User: The target is the PIN domain-containing protein from Candidatus Gottesmanbacteria: MALYVLDSFALLAFLQKESGSGRVNDLLEKARKKQATVLFSEISLGEVYYILIRALGLEEANVMLAHILALPMTMTPVVRDSVLMAAQYKARGAISYADCFVVALAVAEHATVVTGDREFTAFEKDVDILWIDAP

The starting nanobody, numbered sequentially, is: QVQLVESGGGLVQAGGSLRLSCAASGSDLNANIMGWYRQAPGKQRDFLAVILDDFGGLYADSVKGRFTISRDNAKNTAYLQMNSLKVEDTAVYYCAAIDILRGIARYWGQGTQVTVSS

Backbone model:
């Protein structure tokens, strides 16, 4: 069974129906049918949540959070080993700490990162990447 | 840039219905997420509903079951069907278009008045 990790960008693109978000939709449908596993870090959940609060307001973000939590994704809690692995990736360069948690999770689970955030090109030698948009 | 025009407001008796429309236009329009809000005199603007293309409507508890948000993607138009209206629903109703990926932008219309009489 194929394993994927969505980053915050991929989930937001899906919610906003951005170009390329069809690939995220297909993966979530496969996960609902138990034909793939889609992982989502709770760090990424927090990032999506604060973005929604800023864009919409707290009540709106809470309504959308309930919808997000009903999606066929496996929420991955933050544990010390994942924090220390993410920190090692953070030490390599000027990339967001949240992205480092996505990479750390993908490495640990042997999963493919699903993103449209080009900052992930810095990790192409560390993880497989499924790009959701055309360059 | 993005322009939103609300219509369909007016005077209605309690228990009645209205359908509000919000037409979105603009050269760089991204209106994939649209929402409805309202503001009564002296109060803060309240969230009512938001629609995403694939998930249907998401509602505030205060209007769940009475209000329905929908969208015509071909017209870039969102609708708010309001049933079983109460005097407490009297407010200016605002449409919003939201872009959550490109620096978080929320665009507002000018508002349309809804007055519910007993």
């Amino acid at each position: 069974m194929a394993l994927y990790v969505l980053d915050s960008f991929a989930l937001l693109a899906f919610l906003q129906k951005e170009s390329g978000s069809g690939r995220v939709n297909d993966l979530l449908e496969k996960a609902r049918k138990k034909q793939a596993t889609v992982l989502f870090s709770e760090i990424s959940l927090g990032e999506v949540y604060y973005i929604l609060i800023r864009a919409l307001g707290l009540e709106e973000a809470n309504v959308m959070l309930a919808h997000i939590l009903a999606l066929p994704m496996t929420m991955t809690p933050v544990v010390r080993d994942s924090v220390l692995m993410a920190a090692q990736y953070k030490a390599r360069g000027a990339i967001s700490y949240a992205d480092c948690f996505v990479v750390a999770l993908a490495v640990a689970e042997h999963a493919t990162v699903v993103t449209g955030d080009r900052e992930f090109t810095a990790f192409e030698k560390d993880v497989d990447i499924l790009w959701i948009d055309a360059p | 840039q993005v322009q939103l025009v609300e219509s369909g407001g007016g005077l209605v008796q309690a228990g009645g219905s209205l359908r509000l429309s919000c037409a979105a236009s603009g050269s760089d329009l991204n209106a994939n997420i649209m929402g409805w809000y309202r503001q009564a005199p002296g109060k803060q603007r309240d969230f009512l509903a938001v629609i995403l293309d694939d998930f249907g409507g998401l509602y505030a508890d205060s209007v769940k079951g009475r209000f329905t948000i929908s969208r015509d993607n071909a017209k870039n138009t969102a609708y708010l069907q309001m049933n079983s209206l109460k005097v407490e629903d009297t407010a200016v109703y605002y449409c919003a278009a939201i872009d959550i990926l490109r620096g978080i932008a929320r665009y507002w219309g000018q508002g349309t008045q809804v007055t519910v009489s007993s």

Model: All structures and binding effects here are model predictions, and experiments might show otherwise.

User: Is replacing the binder's N32 and L101, as N32G with L101N, favourable or unfavourable for binding?

Model: Unfavourable, the predictions say. In CDR1, N32 hydrogen-bonds to the backbone of target Q16, while L101 in CDR3 rests against target F9, L12, A13 and E18. The variant has no reliable pose. Losing either the bond or the hydrophobic cover could be responsible.

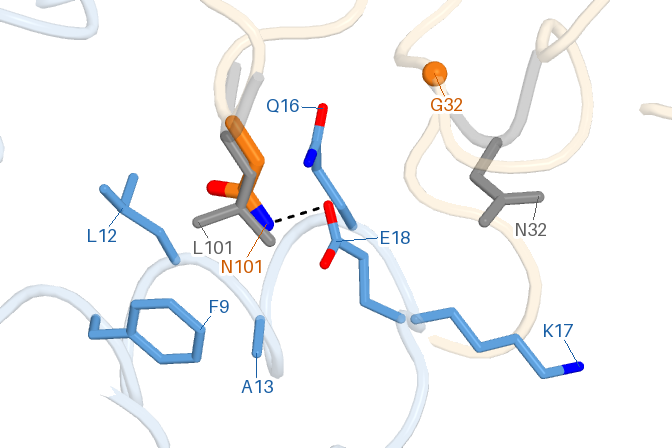
L101N and N32G near target F9, L12, A13 and Q16, with old side chains gray, new ones orange and target residues blue. Only one of the repeated predictions is pictured each time, with dashes for its possible hydrogen bonds; a bond that most other predictions lack is treated as absent in the text.

User: How would binding shift with N32D alone?

Model: It would likely weaken, and no dependable pose emerges. Aspartate keeps asparagine's shape but cannot donate a hydrogen bond to the target's Q16 backbone, and its charge may repel target E18.

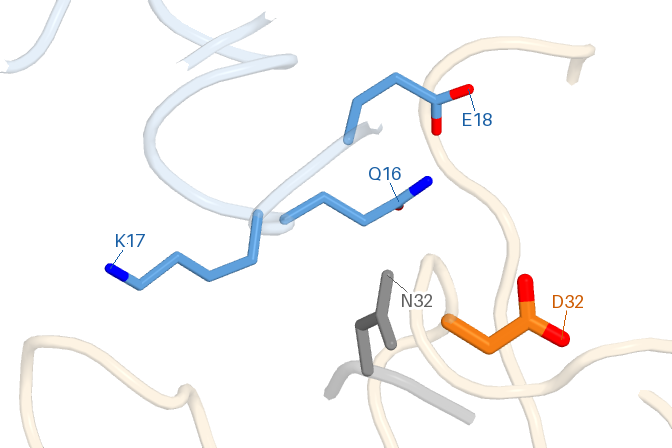
N32D beside target Q16, K17 and E18.

User: Is a variant with N30T, N32D, F55W and R106Y worse than the incumbent?

Model: Yes, it is predicted to be worse. Originally N30 bonds to target E18, F55 in CDR2 meets target F14, H67 and L71, and R106 in CDR3 bonds to the target backbone at A55 and L56. The new pose is uncertain, and N32D alone already hurts, so the others cannot be judged.

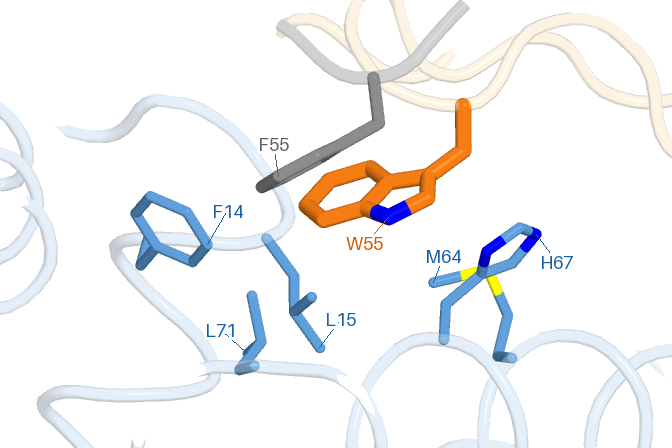
F55W near target F14, H67 and L71.

User: Should D99P with L101Y be avoided?

Model: Yes, predicted binding drops sharply, with no trustworthy pose. Proline gives up D99's hydrogen bond to target Q16 and constrains CDR3, while tyrosine brings bulk and a hydroxyl to the oily patch around target F9. Either could be costly.

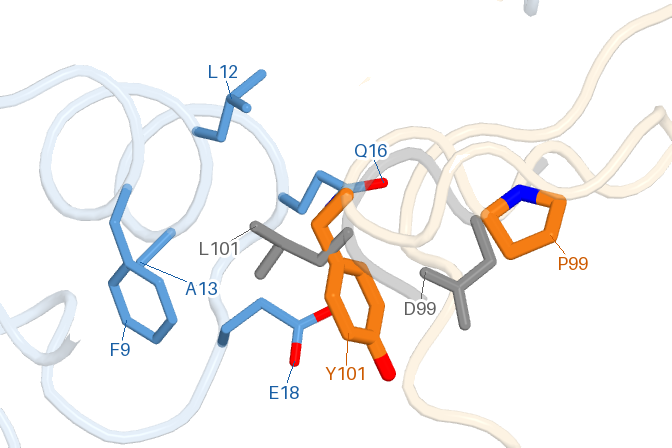
L101Y and D99P near target F9, L12 and Q16.

User: What does R102H do to complex formation?

Model: It is predicted to favour it, and this variant becomes the incumbent. In CDR3, R102 forms a salt bridge with target E18, whereas histidine only grazes Q16 and E18. Binder F55 gains target M64, but framework Y37 and F47 lose target E60 and E59, respectively. These contacts do not explain the gain.

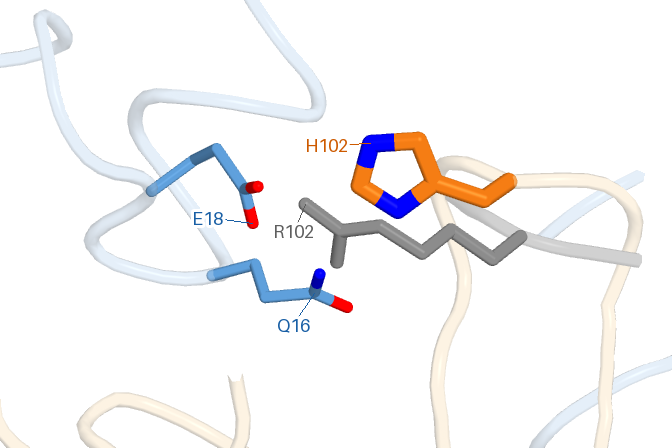
R102H beside target Q16 and E18.

User: Is I100F with L101F favourable or unfavourable?

Model: Neither; it looks neutral in the predictions, so the incumbent stays. F100 keeps isoleucine's contacts with target L12 and Q16 and adds L15 and L52. F101 keeps leucine's and adds target Q16. Contacts elsewhere come and go. This hydrophobic patch seems to accept rings without rewarding them.

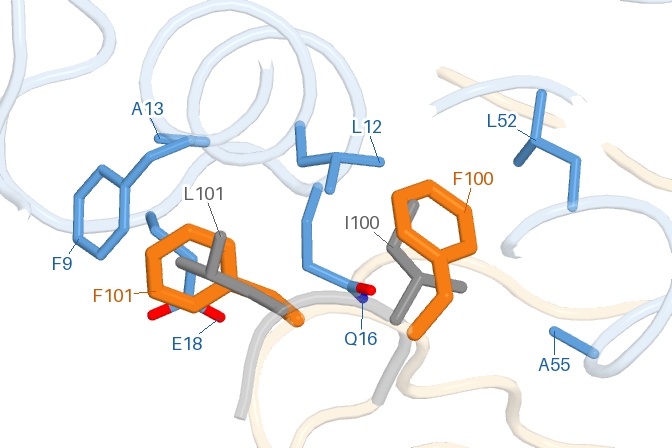
I100F and L101F against target F9, L12, Q16 and L52.

User: How would binding respond to A31Y?

Model: It would probably not shift, and alanine is kept. A31 in CDR1 has no lasting target contact, and tyrosine merely brushes target Q16, apparently burying too little to matter.

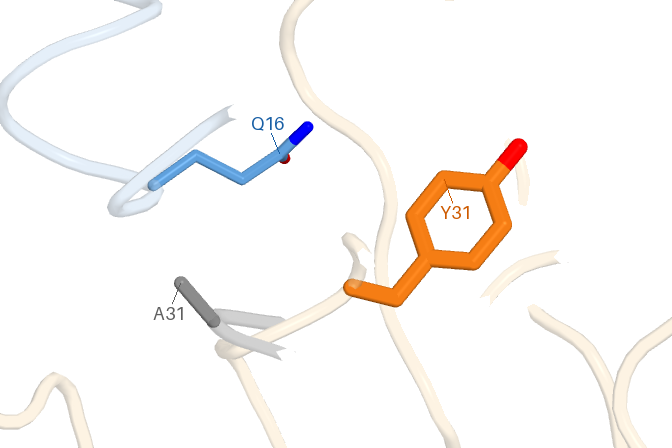
A31Y near target Q16, with the old binder laid onto the new pose.

User: Does combining A31S, L58I, I100V and L101S bind worse than the incumbent?

Model: Yes, far worse by prediction, and no pose is convincing. L58 in CDR2 lies on target E60, V63 and M64, while I100 and L101 cover the patch around target L12. Shrinking both CDR3 residues plausibly strips hydrophobic contact, though no replacement is isolated.

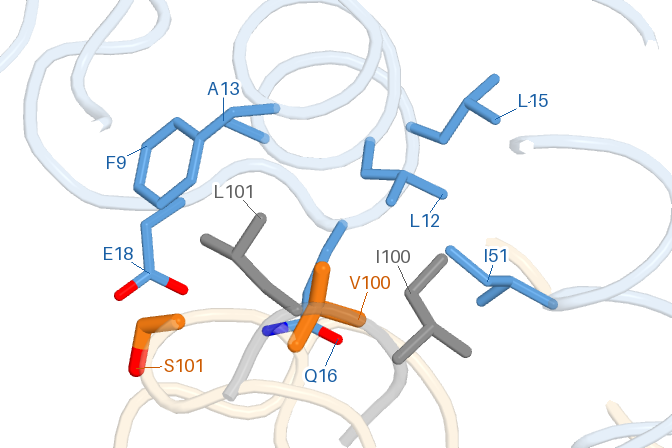
I100V and L101S near target F9, L12 and Q16, with the variant laid onto the earlier pose.

User: Should I steer clear of I33L with L52N?

Model: Yes, expected binding falls steeply, and the pose is unresolved. I33 only skims target Q16 and L56, but the binder's L52, in CDR2, sits against target M64. A polar amide probably suits that methionine poorly, although I33L may contribute.

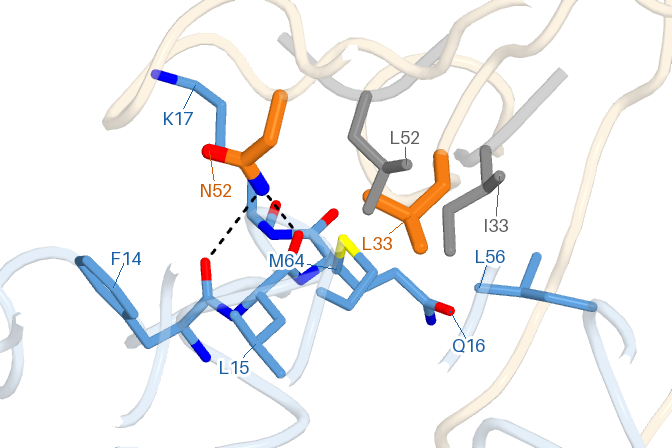
L52N and I33L near target Q16, L56 and M64.

User: What is the outlook for the complex with A31E and I33S?

Model: Its formation is predicted to be strongly disfavoured, with no credible pose. Neither original residue touches the target much, so lost contacts explain little. Glutamate might repel target E18, or serine might leave the binder's loops less supported.

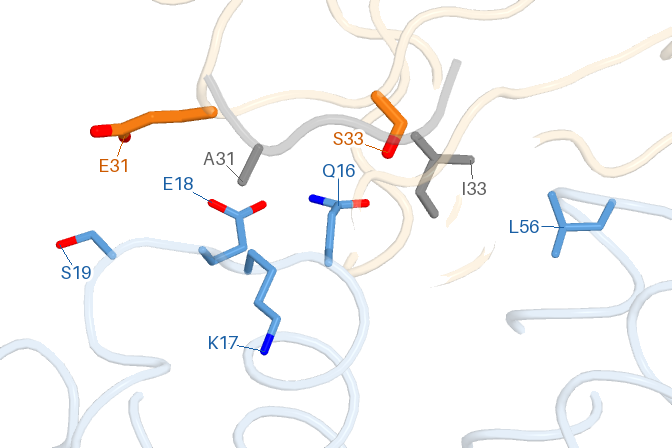
I33S and A31E near target Q16, E18 and L56.

User: Is D99S with I100T favourable or unfavourable?

Model: Strongly unfavourable, as modelled. D99 hydrogen-bonds to target Q16, and I100 contacts target L12 and Q16. The variant cannot be placed reliably, but smaller, polar threonine plausibly covers that leucine poorly. The serine's share is unknown.

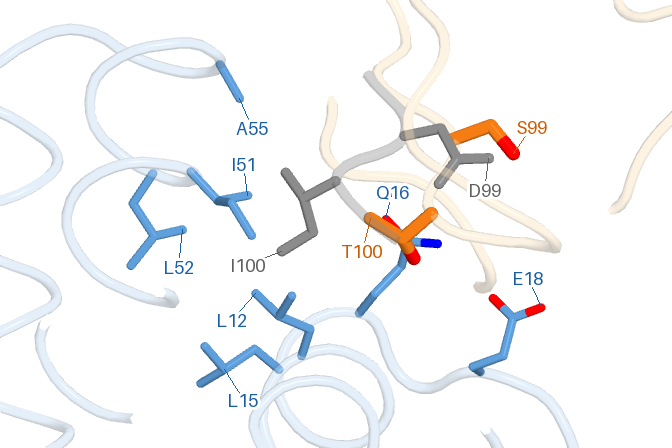
I100T and D99S near target L12 and Q16, with the variant laid onto the earlier pose.

User: Which way would binding move with A31S, D54N, G56V and D99R?

Model: It would probably strengthen, and all four carry forward. Previously without steady contacts, positions 31 and 56 now touch target Q16 and H67, respectively. N54 gives up a salt bridge to target K17, and R99 a hydrogen bond to Q16. Binder Y37 and F47 regain target E60 and E59, while F55 loses target L15, M64 and H67. Removing two acids may suit a surface bearing several glutamates, but the credit cannot be divided.

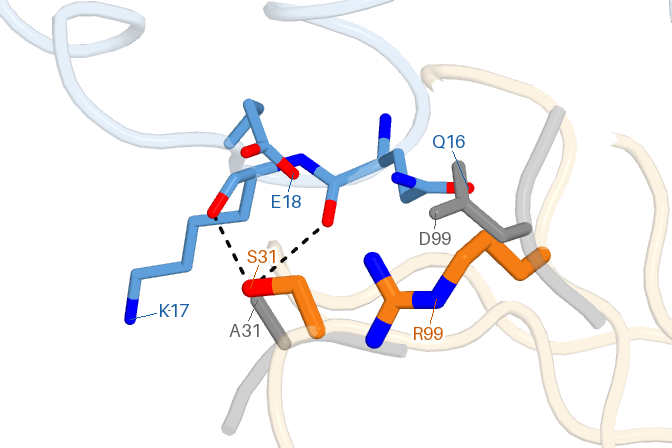
A31S and D99R near target Q16, K17 and E18.

User: Is the variant with S31R, L58M, R99V and R106K worse than the incumbent?

Model: Yes, much worse, according to the predictions. R31 trades serine's packing on target Q16 for glancing contacts. M58 touches the same target residues as leucine, and position 99 stays marginal. K106 bonds to the target's L56 backbone but loses arginine's bonds to R54 and A55 and its packing on L56. Lysine's smaller bonding group may be part of the cost.

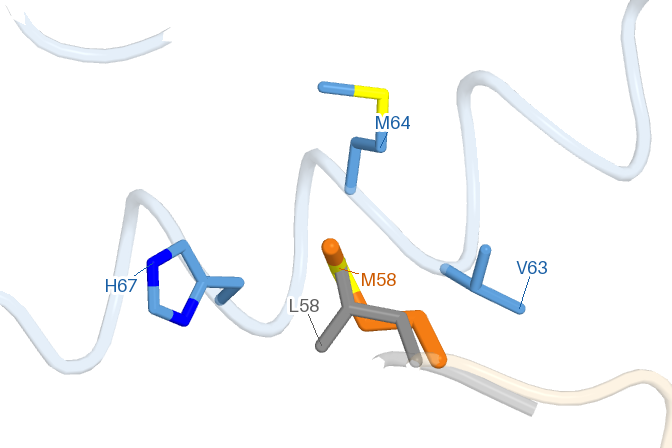
L58M against target V63, M64 and H67.

User: Should L52Y, I98L, R99L and I104T together be avoided?

Model: Yes, computed binding drops heavily, leaving no dependable pose. In the incumbent, binder L52 meets target M64, I98 meets target A55 and L56, and I104 meets target R54 and A55; R99 contributes little contact. Tyrosine may crowd its site, or threonine may cover too little.

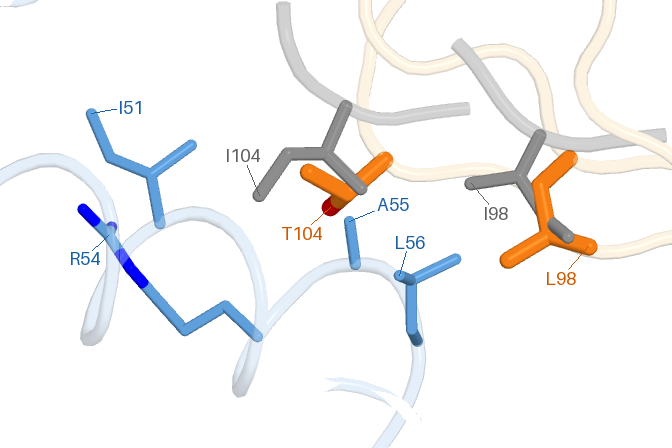
I98L and I104T near target R54, A55 and L56.

User: How does complex formation fare with D53G and I100L?

Model: It is predicted to be favoured, making this the incumbent. In CDR2, D53 leans on target K17, whereas G53 makes a backbone-to-backbone hydrogen bond with target L15, perhaps because glycine permits a closer approach. L100 keeps target L12, L52 and the bond to Q16, but loses packing on Q16 and A55. Binder L52 also reaches target H67. Either replacement could drive the gain.

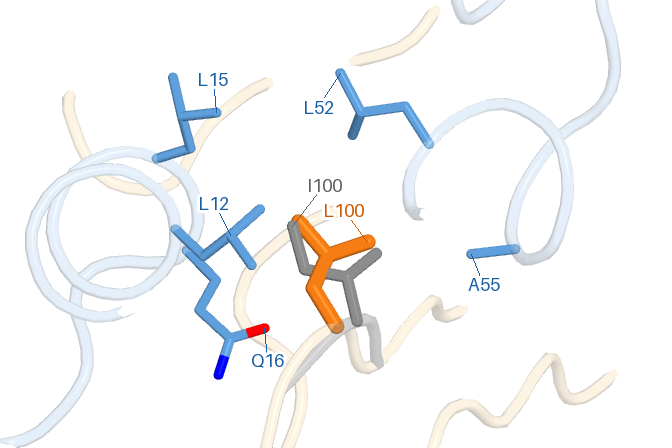
I100L among target L12, Q16, L52 and A55.

User: Is L52I with R106L favourable or unfavourable?

Model: Very unfavourable in the predictions, with no settled pose. Binder L52 fits against target M64 and H67, where isoleucine's branching may sit differently. R106 bonds to the target's L56 backbone and forms a salt bridge with E60; a leucine side chain can do neither.

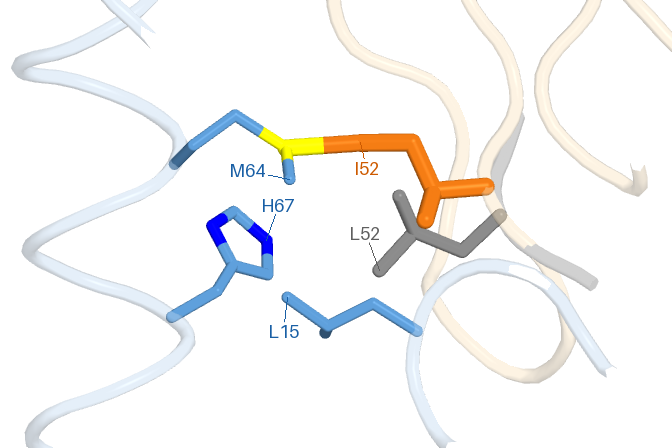
L52I near target L15, M64 and H67.

User: How would binding change with F55G and I98T?

Model: It would likely strengthen, and both are kept. F55 by now has no steady target contact, nor does glycine. T98 touches target A55 as well as the L56 that isoleucine meets. Binder L52 gains target L15 and L100 regains target Q16, though I104 loses target I51. Trimming bulk may let the loops settle closer.

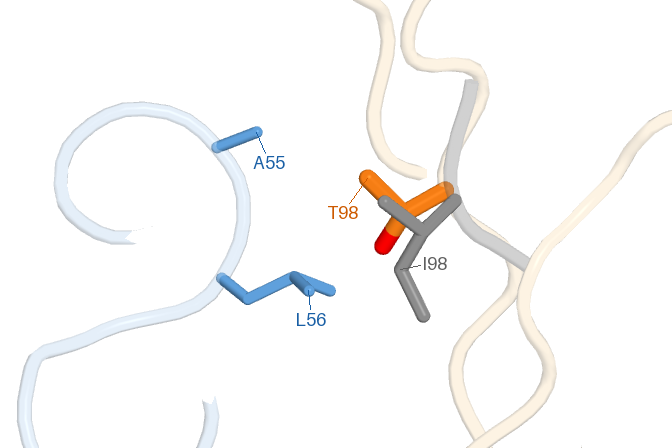
I98T against target A55 and L56.

User: Is a variant with S31Y, G53A, L58I and Y59N worse than the incumbent?

Model: Yes, it is expected to be far worse. Y31 swaps serine's hydrogen bond to target E18 for a backbone bond to Q16. A53 keeps the bond to target L15 and adds Q16 and K17, while positions 58 and 59 keep their contacts. Despite gains elsewhere, binder H102 loses its bond to target E18, L52 loses target L15, and L100 loses target L52. The added bulk may unseat these contacts.

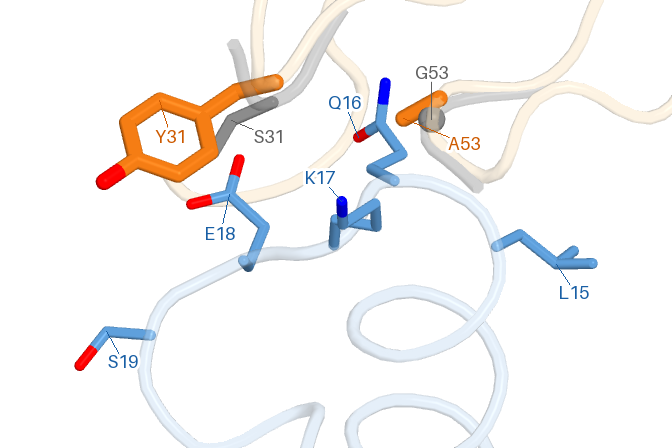
S31Y and G53A near target L15, Q16, K17 and E18.

User: Which design comes out best?

Model: The one carrying A31S, D53G, D54N, F55G, G56V, I98T, D99R, I100L and R102H, which has a confidently modelled interface and far better predicted binding than the start: QVQLVESGGGLVQAGGSLRLSCAASGSDLNSNIMGWYRQAPGKQRDFLAVILGNGVGLYADSVKGRFTISRDNAKNTAYLQMNSLKVEDTAVYYCAATRLLHGIARYWGQGTQVTVSS

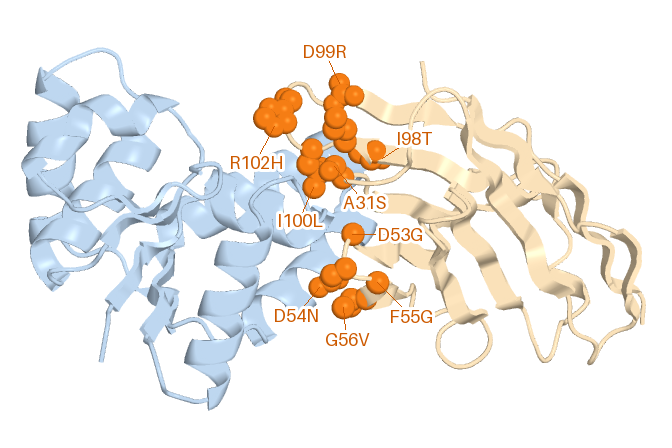
The final complex, target pale blue and binder pale orange, with side chains that differ from the start as orange spheres.

User: What does this target want from a binder?

Model: The predictions favour hydrophobic cover in two places. Leucines at binder positions 100 and 101 cover target F9, L12, A13 and L52, and a phenylalanine pair is tolerated. Binder L52, V56 and L58 together cover target L15, V63, M64 and H67.

Around these they favour well-placed polar contacts: binder S31 and H102 to target E18, the G53 backbone to target L15, Y37 to target E60, and R106 to target E60 and the A55 and L56 backbone. Binder F47 adds packing on target E59, E60 and V63, and T98 and I104 on target A55.

They disfavour aspartate at binder position 32. Small or polar residues at 100 and 101, and replacements of binder L52 or R106, also look risky, though that evidence comes only from combinations.